# Mutations in a nanobody directed at an Ig-like domain from Otophysi

The target was an Ig-like domain-containing protein from Otophysi, possibly represented here by a single domain. Its site combined a strand surface rich in aromatic residues with adjoining loops.

Target sequence: MKHLLRNLLSFTAVIICSGEESVEQPVRDVTRSEGTSVTLECTYETSSTQPNLFWYIQRSHDFPKYILRRNKYSAGDNGTEFHERMSSAVQSTSVPLSIQKLSVRDSAVYYCALSS

Starting nanobody (VHH), 121 residues: QVQLVESGGGLVQAGGSLRLSCAASGYIFNIDVMGWFRQAPGKEREGVAAMMLLVGMALYADSVKGRFTISRDKGKNTVYLQMDSLKPEDTATYYCAAIEVTRSGGQTRHWGQGTQVTVSS

A model of the two together, with the target as the first chain:
Amino acid sequence: MKHLLRNLLSFTAVIICSGEESVEQPVRDVTRSEGTSVTLECTYETSSTQPNLFWYIQRSHDFPKYILRRNKYSAGDNGTEFHERMSSAVQSTSVPLSIQKLSVRDSAVYYCALSS
Amino acid sequence: QVQLVESGGGLVQAGGSLRLSCAASGYIFNIDVMGWFRQAPGKEREGVAAMMLLVGMALYADSVKGRFTISRDKGKNTVYLQMDSLKPEDTATYYCAAIEVTRSGGQTRHWGQGTQVTVSS
Repeated sequence: MKHLLRNLLSFTAVIICSGEESVEQPVRDVTRSEGTSVTLECTYETSSTQPNLFWYIQRSHDFPKYILRRNKYSAGDNGTEFHERMSSAVQSTSVPLSIQKLSVRDSAVYYCALSS
Repeated sequence: QVQLVESGGGLVQAGGSLRLSCAASGYIFNIDVMGWFRQAPGKEREGVAAMMLLVGMALYADSVKGRFTISRDKGKNTVYLQMDSLKPEDTATYYCAAIEVTRSGGQTRHWGQGTQVTVSS
């Protein structure tokens, strides 16, 4: 049997609902090899003119930690979990998170969230 | 400085309930996540439940889903952990924790002193 699962990374995305607005991030297990890239999807719907979209990372047995915040009118903010291999920008109905050159430390549960 | 004060621990029989509370005070304007860790003797501290305060989302460890409920009182910067259907395996010191996001985007974790929960069989 081949050892194709060596160096696999698993990502889980969870659906977020908040108040008068919605964010949809389907639960998925995404498996990728080290050194490859991934794009985690997140769609949203809001009546706010200035929504803030957030990405969080949750490693095993820990609290979720802030990666980044994005909005339509500024560069947003980056937390300490953000690294140069990550990118995200608000689009008309989505805010995907792309991670290049995946490493074992990127293996975690990722959450997308909306706040107005 | 952020201060976290837990209360509500104690001794309870299996199948019983307890409600823990954690009040945050001090410079609390940038607290992003609040919740609970626990540590049993000889084990690593593990996350139990977290509330993502900006978005109102609750997250749970698999071992407590359906039995524990985290909630908050927005006006008092307080989170609660309702613990139902308690098992002897839930015996641990429970710690409130909070994550502060600094102006530069850094994150600082704050801990309470812990409260003991003991579940007798």

Numbering is sequential along each chain, not by an antibody scheme. All structures and effects on binding were computed, and none was measured experimentally.

The target's strands presented Phe54, Tyr56, Lys65, Tyr66 and Tyr111, beside a loop running from His61 to Pro64. In the starting model, the binder's Val33, Phe37, Ala50, Ala97 and Ile99 surrounded Phe63 of this loop. CDR2 lay across the strands, while CDR3 reached the target's Tyr66 and Thr80.

Each candidate was made from, and compared with, the best design so far, termed the parent sequence. Mutations always refer to the binder.

## Asp32Tyr, Gly35Asn and Leu59Gln

This candidate scored below the parent sequence and could not be placed reliably on the target. In the parent, Asp32 hydrogen-bonded to the target's Tyr56, Gly35 grazed Phe63, and Leu59 rested against Pro64 and Tyr111. Added bulk or polarity could have disturbed any of these contacts.

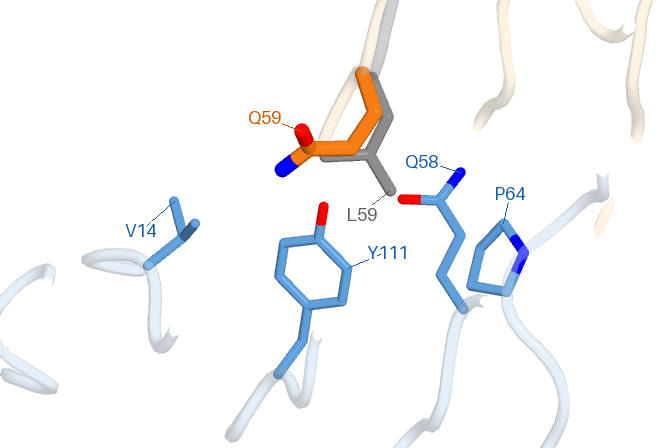
Leu59Gln laid onto the parent's pose near target Val14, Gln58, Pro64 and Tyr111, with the old side chain gray, the new one orange and target residues blue. Only one of the repeated predictions is pictured each time, with dashes for its possible hydrogen bonds; some don't hold up in repeat predictions, and the text doesn't count them.

## Met57Ile and Ala97Leu

These mutations left the ranking essentially unchanged and were not retained. In CDR2, Ile57 exchanged methionine's contact with the target's Tyr111 for contacts with Ile16, Cys17 and Ser18. Leu97 still met the target's Phe63, but the backbone hydrogen bond from binder Gly47 to target His61 was lost. Gains and losses may have cancelled.

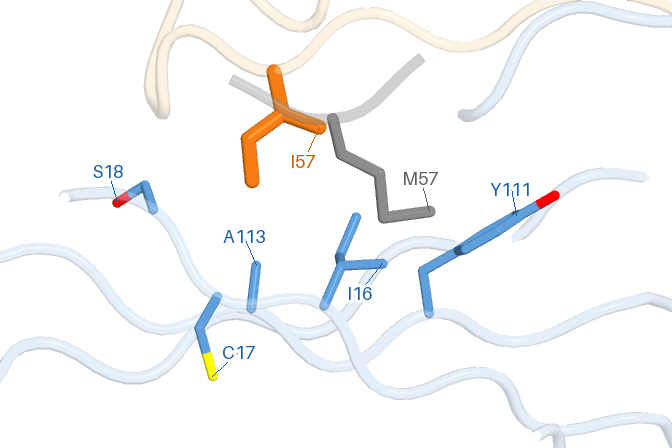
Met57Ile with target Ile16, Cys17, Ser18, Tyr111 and Ala113.

## Met52Ile and Gly106Val

The pair was predicted to boost binding greatly, and the candidate became the parent sequence. Ile52 in CDR2 kept methionine's partners, the target's Tyr56 and Pro64, while Val106 in CDR3, like glycine, only brushed Thr80. Binder Leu54 gained contact with target Ser115, and binder Gln107 lost contact with target Lys65.

Such small shifts did not explain the large gain. The less flexible isoleucine may have fitted better, or valine may have stiffened CDR3, but neither was tested alone.

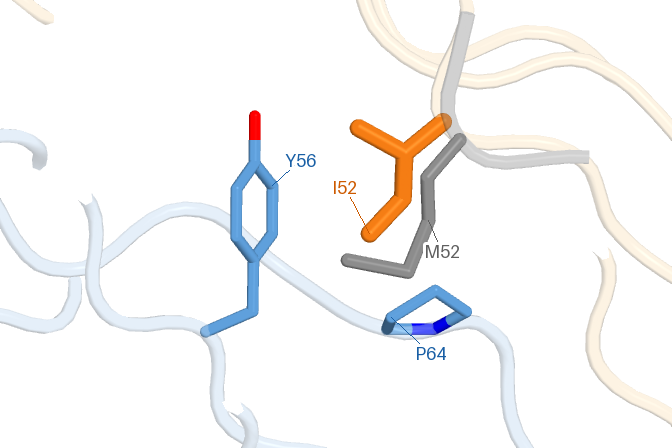
Met52Ile with target Tyr56 and Pro64.

## Gly35Ile and Ile52Val

This candidate ranked far worse and yielded no dependable model of the complex. Valine removed a carbon from the side chain that had met the target's Tyr56 and Pro64. Isoleucine added a branched group where glycine had sat at the edge of the target's Phe63, possibly crowding the ring.

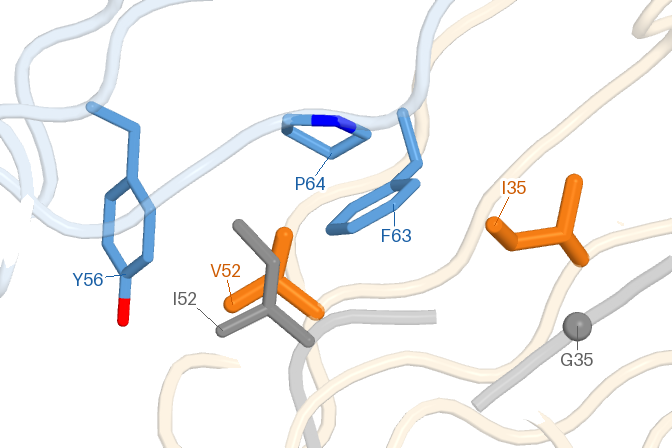
Ile52Val and Gly35Ile with target Tyr56, Phe63 and Pro64.

## Ile52Arg, Ala97Ile and Gly105Ser

Together these made a much poorer predicted binder, with an uncertain position on the target. Arginine brought charge to a largely nonpolar contact with the target's Tyr56 and Pro64. Serine might have strained the backbone that bonded to its Thr80. Bulk alone was a weaker explanation at position 97, beside target Phe63, since an earlier candidate had accommodated leucine.

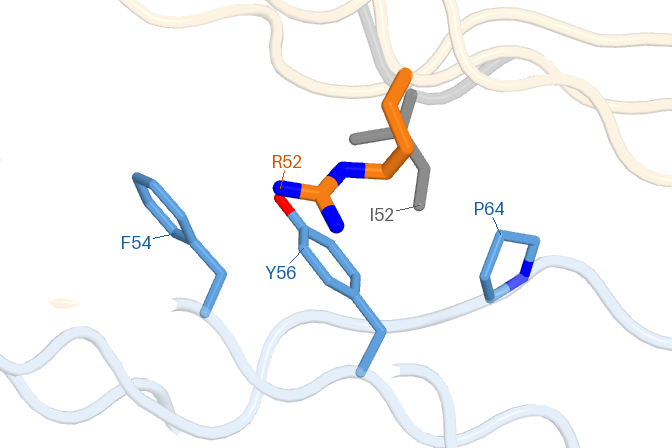
Ile52Arg laid onto the parent's pose near target Phe54, Tyr56 and Pro64.

## Asp32Glu, Val33Thr and Leu54Tyr

The candidate scored below its parent. The longer Glu32 lost aspartate's hydrogen bond to the target's Tyr56 and only grazed Tyr66. Thr33 kept the contacts with target Phe63 and Pro64 and added a hydrogen bond to the Pro64 backbone, while Tyr54 held Phe54 but lost Ser115.

Hydrogen bonds from binder Gly47, Gly105 and Gln107 to the target's backbone also disappeared. These losses probably outweighed the new bond.

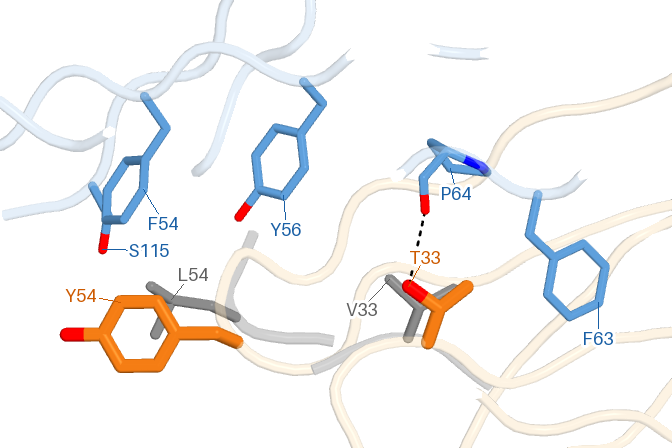
Val33Thr and Leu54Tyr with target Phe54, Tyr56, Phe63, Pro64 and Ser115.

## Asp32Ser and Val55Leu

These mutations were predicted to diminish binding. Ser32 had no lasting contact with the target, perhaps being too short to reach Tyr56 as aspartate had. Leu55 retained the target's Ala113 but lost Ser115, so both positions gave up a partner.

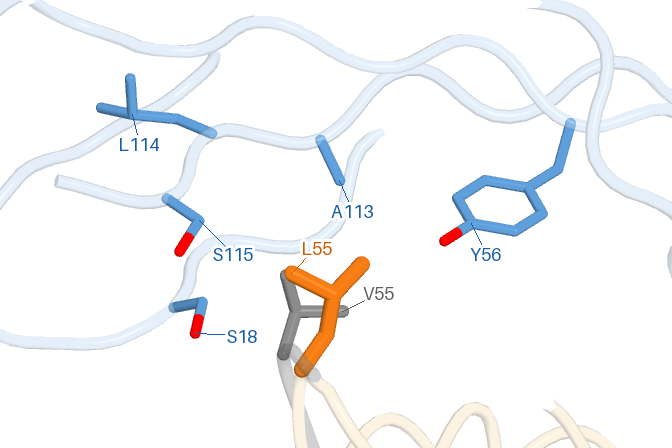
Val55Leu with target Ser18, Tyr56, Ala113, Leu114 and Ser115.

## Ile52Phe, Leu54Ile and Ala97Gly

This combination ranked far worse. The larger Phe52 reached the target's Ile16 and Tyr111 as well as Tyr56 and Pro64. However, Ile54 largely withdrew from target Phe54 and Ser115, and Gly97, lacking alanine's methyl group, scarcely met Phe63.

Binder Val33 also lost both its partners, and the Gly47 backbone bond broke. New contacts elsewhere, including binder Trp111 with target Phe63, apparently did not compensate for the disruption around that ring.

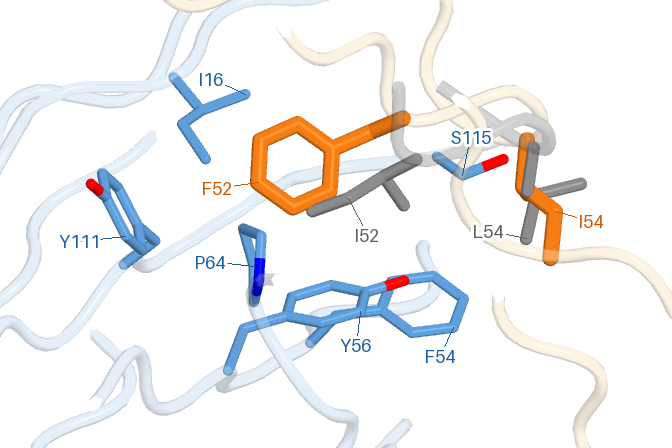
Ile52Phe and Leu54Ile with target Ile16, Phe54, Tyr56, Pro64, Tyr111 and Ser115.

## Met34Ala, Ile52Leu and Leu54Ser

The result was a poorer predicted binder. Position 34 remained marginal to the target's Phe63, and Leu52 still met Tyr56 and Pro64. Ser54 kept target Phe54 and formed a backbone hydrogen bond with Ser115. Binder Val33 lost target Pro64, while binder Val101 gained Tyr66. These exchanges did not clearly explain the decline, although serine offered less nonpolar surface than leucine.

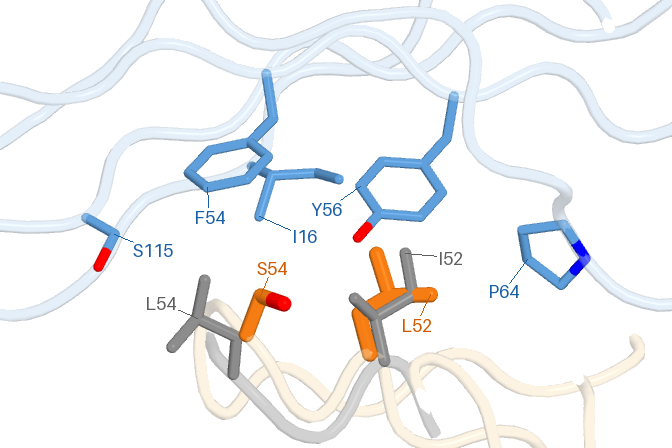
Leu54Ser and Ile52Leu with target Ile16, Phe54, Tyr56, Pro64 and Ser115.

## Asp32Val, Gly35Leu and Ile52Tyr

This candidate scored far below the parent sequence, and its binding mode was unresolved. Valine could not reproduce aspartate's side-chain hydrogen bond to the target's Tyr56. Leu35 and Tyr52 added bulk beside target Phe63 and Pro64, respectively, and may have obstructed that loop.

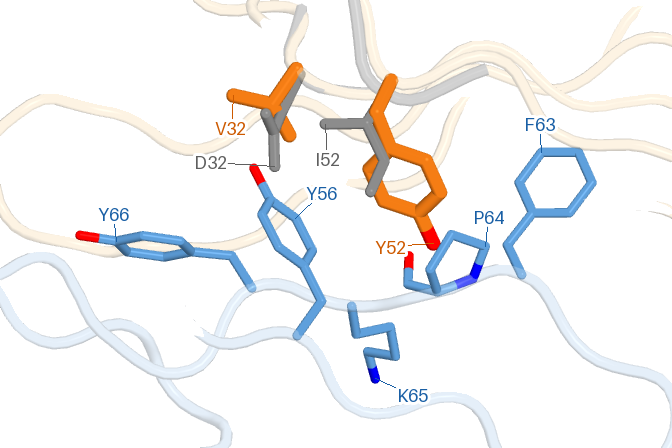
Ile52Tyr and Asp32Val laid onto the parent's pose near target Tyr56, Phe63, Pro64, Lys65 and Tyr66.

## Ala50Val and Leu54Trp

Predicted binding diminished sharply with this pair, and no trustworthy arrangement emerged. Ala50 had fitted against the target's Phe63 and Pro64, and Leu54 against Phe54 and Ser115. Both replacements were hydrophobic but larger, suggesting that one or both did not fit.

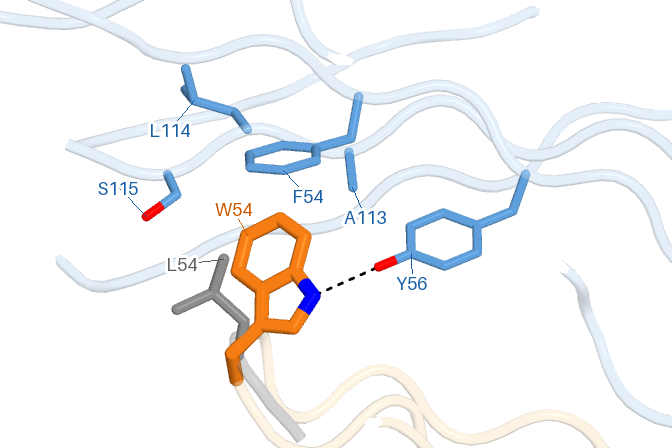
Leu54Trp with target Phe54, Tyr56, Ala113, Leu114 and Ser115.

## Leu54Arg, Glu100Thr and Val101Leu

This candidate was a better predicted binder and became the parent sequence. Arg54 gave up the target's Ser115 but kept Phe54, reached Tyr66 and hydrogen-bonded to Tyr56. Arginine can suit such an aromatic patch because its long chain lies along rings while its tip donates hydrogen bonds.

In CDR3, Leu101 made fuller contact with target Tyr66 than valine had, whereas position 100 remained off the interface. Binder Val55 gained contact with target Phe54 and a backbone hydrogen bond to Ser18. The improvement could not be assigned to one mutation.

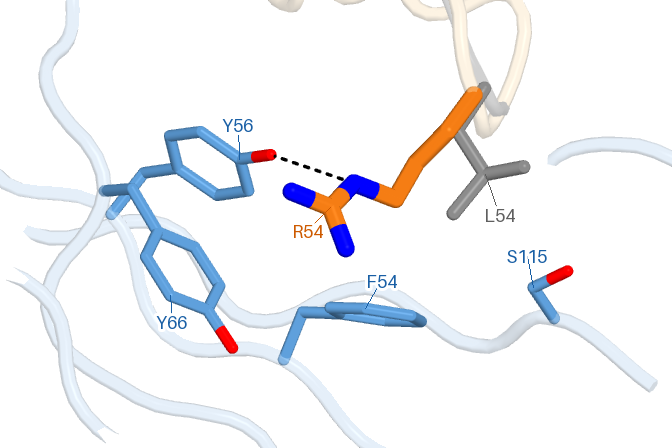
Leu54Arg with target Phe54, Tyr56, Tyr66 and Ser115.

## Met34Lys and Gly35Ala

These CDR1 mutations ranked far worse, leaving the complex poorly defined. Both original residues had only skimmed the target's Phe63. Position 34 usually points into the core of a VHH, where lysine could be destabilizing, and even a methyl group at position 35 may have crowded the ring.

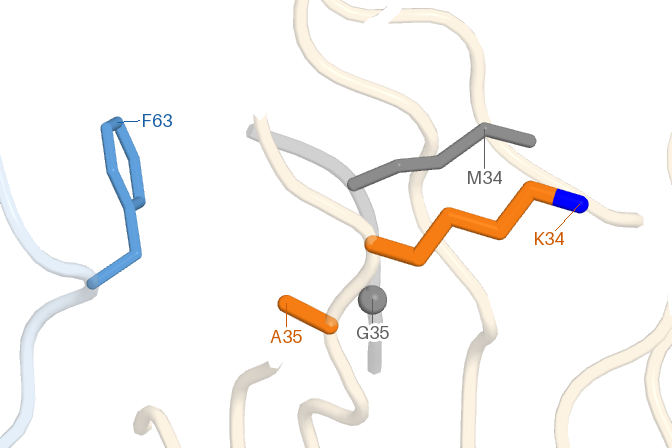
Gly35Ala and Met34Lys with target Phe63.

## Gly35Lys and Gly105Met

Replacing these two glycines was predicted to diminish binding severely, and the nanobody could not be positioned with confidence. Lysine introduced bulk and charge beside the target's Phe63. Methionine may have restricted the CDR3 conformation that allowed a backbone hydrogen bond with target Thr80.

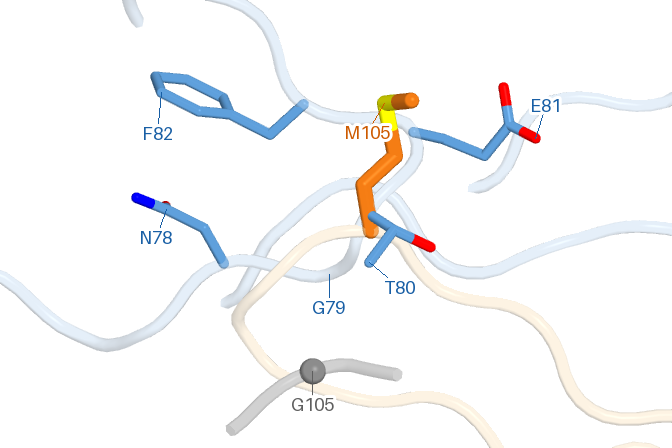
Gly105Met laid onto the parent's pose near target Asn78, Gly79, Thr80, Glu81 and Phe82.

## Ala58Leu and Thr102Asp

This pair scored above the parent sequence and was carried forward. Neither position, in CDR2 and CDR3 respectively, engaged the target consistently before or after mutation. Binder Val55 lost its bond to target Ser18, and binder Met57 lost contact with target Ile16. The contacts therefore did not explain the gain, which may have reflected loop conformation.

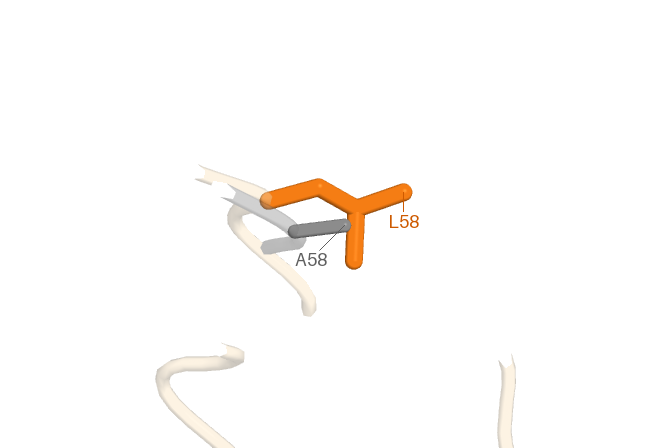
Ala58Leu, with no target residue close enough to be drawn.

## Gly35Leu and Leu59Asn

The candidate was a far poorer predicted binder and sat differently on the target. Leu35 pressed against the target's Phe63, which glycine had merely grazed. Asn59 hydrogen-bonded to target Tyr111 but lost Pro64.

Binder Val33 and Phe37 both lost target Phe63, and Phe37 also lost Asp62, while binder Met57, Gln107 and Arg109 made new contacts. Leucine had plausibly occupied space that the ring needed, pushing it out of its pocket.

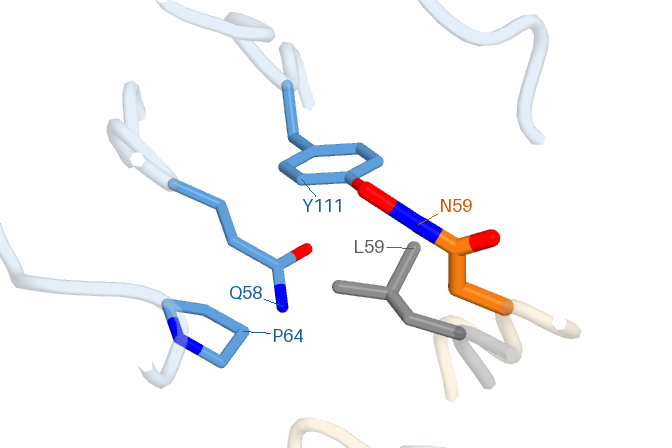
Leu59Asn with target Gln58, Pro64 and Tyr111.

## The resulting design

The best design carried Met52Ile, Leu54Arg, Ala58Leu, Glu100Thr, Val101Leu, Thr102Asp and Gly106Val. It ranked far better than the starting nanobody, and its interface was predicted with confidence.

Final sequence: QVQLVESGGGLVQAGGSLRLSCAASGYIFNIDVMGWFRQAPGKEREGVAAMILRVGMLLYADSVKGRFTISRDKGKNTVYLQMDSLKPEDTATYYCAAITLDRSGVQTRHWGQGTQVTVSS

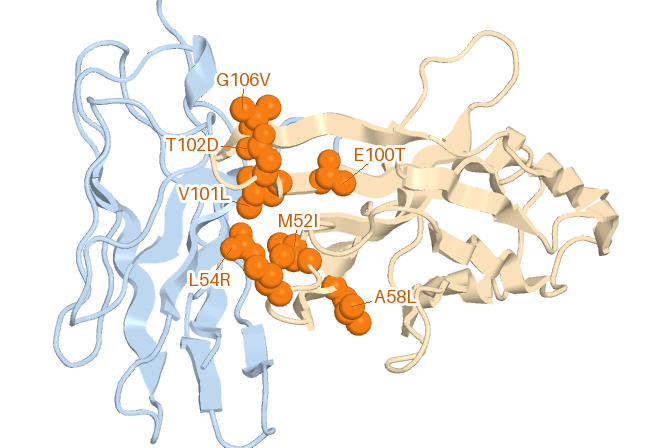
The whole final complex, with the target pale blue, the binder pale orange and side chains that differ from the start shown as orange spheres.

## What the predictions favored at this site

The predictions favored a hydrophobic pocket for the target's Phe63, formed by binder Val33, Phe37, Ala50, Ala97 and Ile99, with glycine at position 35. Every candidate that replaced Gly35 ranked worse, although each carried other mutations. Binder Gly47 and Arg109 held the same target loop through a backbone bond to His61 and a salt bridge to Asp62.

On the strands, the predictions favored medium-sized nonpolar side chains: binder Ile52 against target Tyr56 and Pro64, Leu59 against Pro64 and Tyr111, and Leu101 against Tyr66, with Val55 and Met57 covering Ala113. The preferred polar partners for target Tyr56 were Asp32 and Arg54, the latter despite the like charge of nearby target Arg69. Binder Gly105 and Gln107 bonded to the target's backbone at Thr80 and Tyr66.

With the caveat that no mutation was tested alone, the predictions argued against replacing Asp32, Gly35 or Gly105, placing charged or aromatic residues at position 52, or making position 59 polar. Additional contacts did not help when they came at the expense of the pocket around the target's Phe63.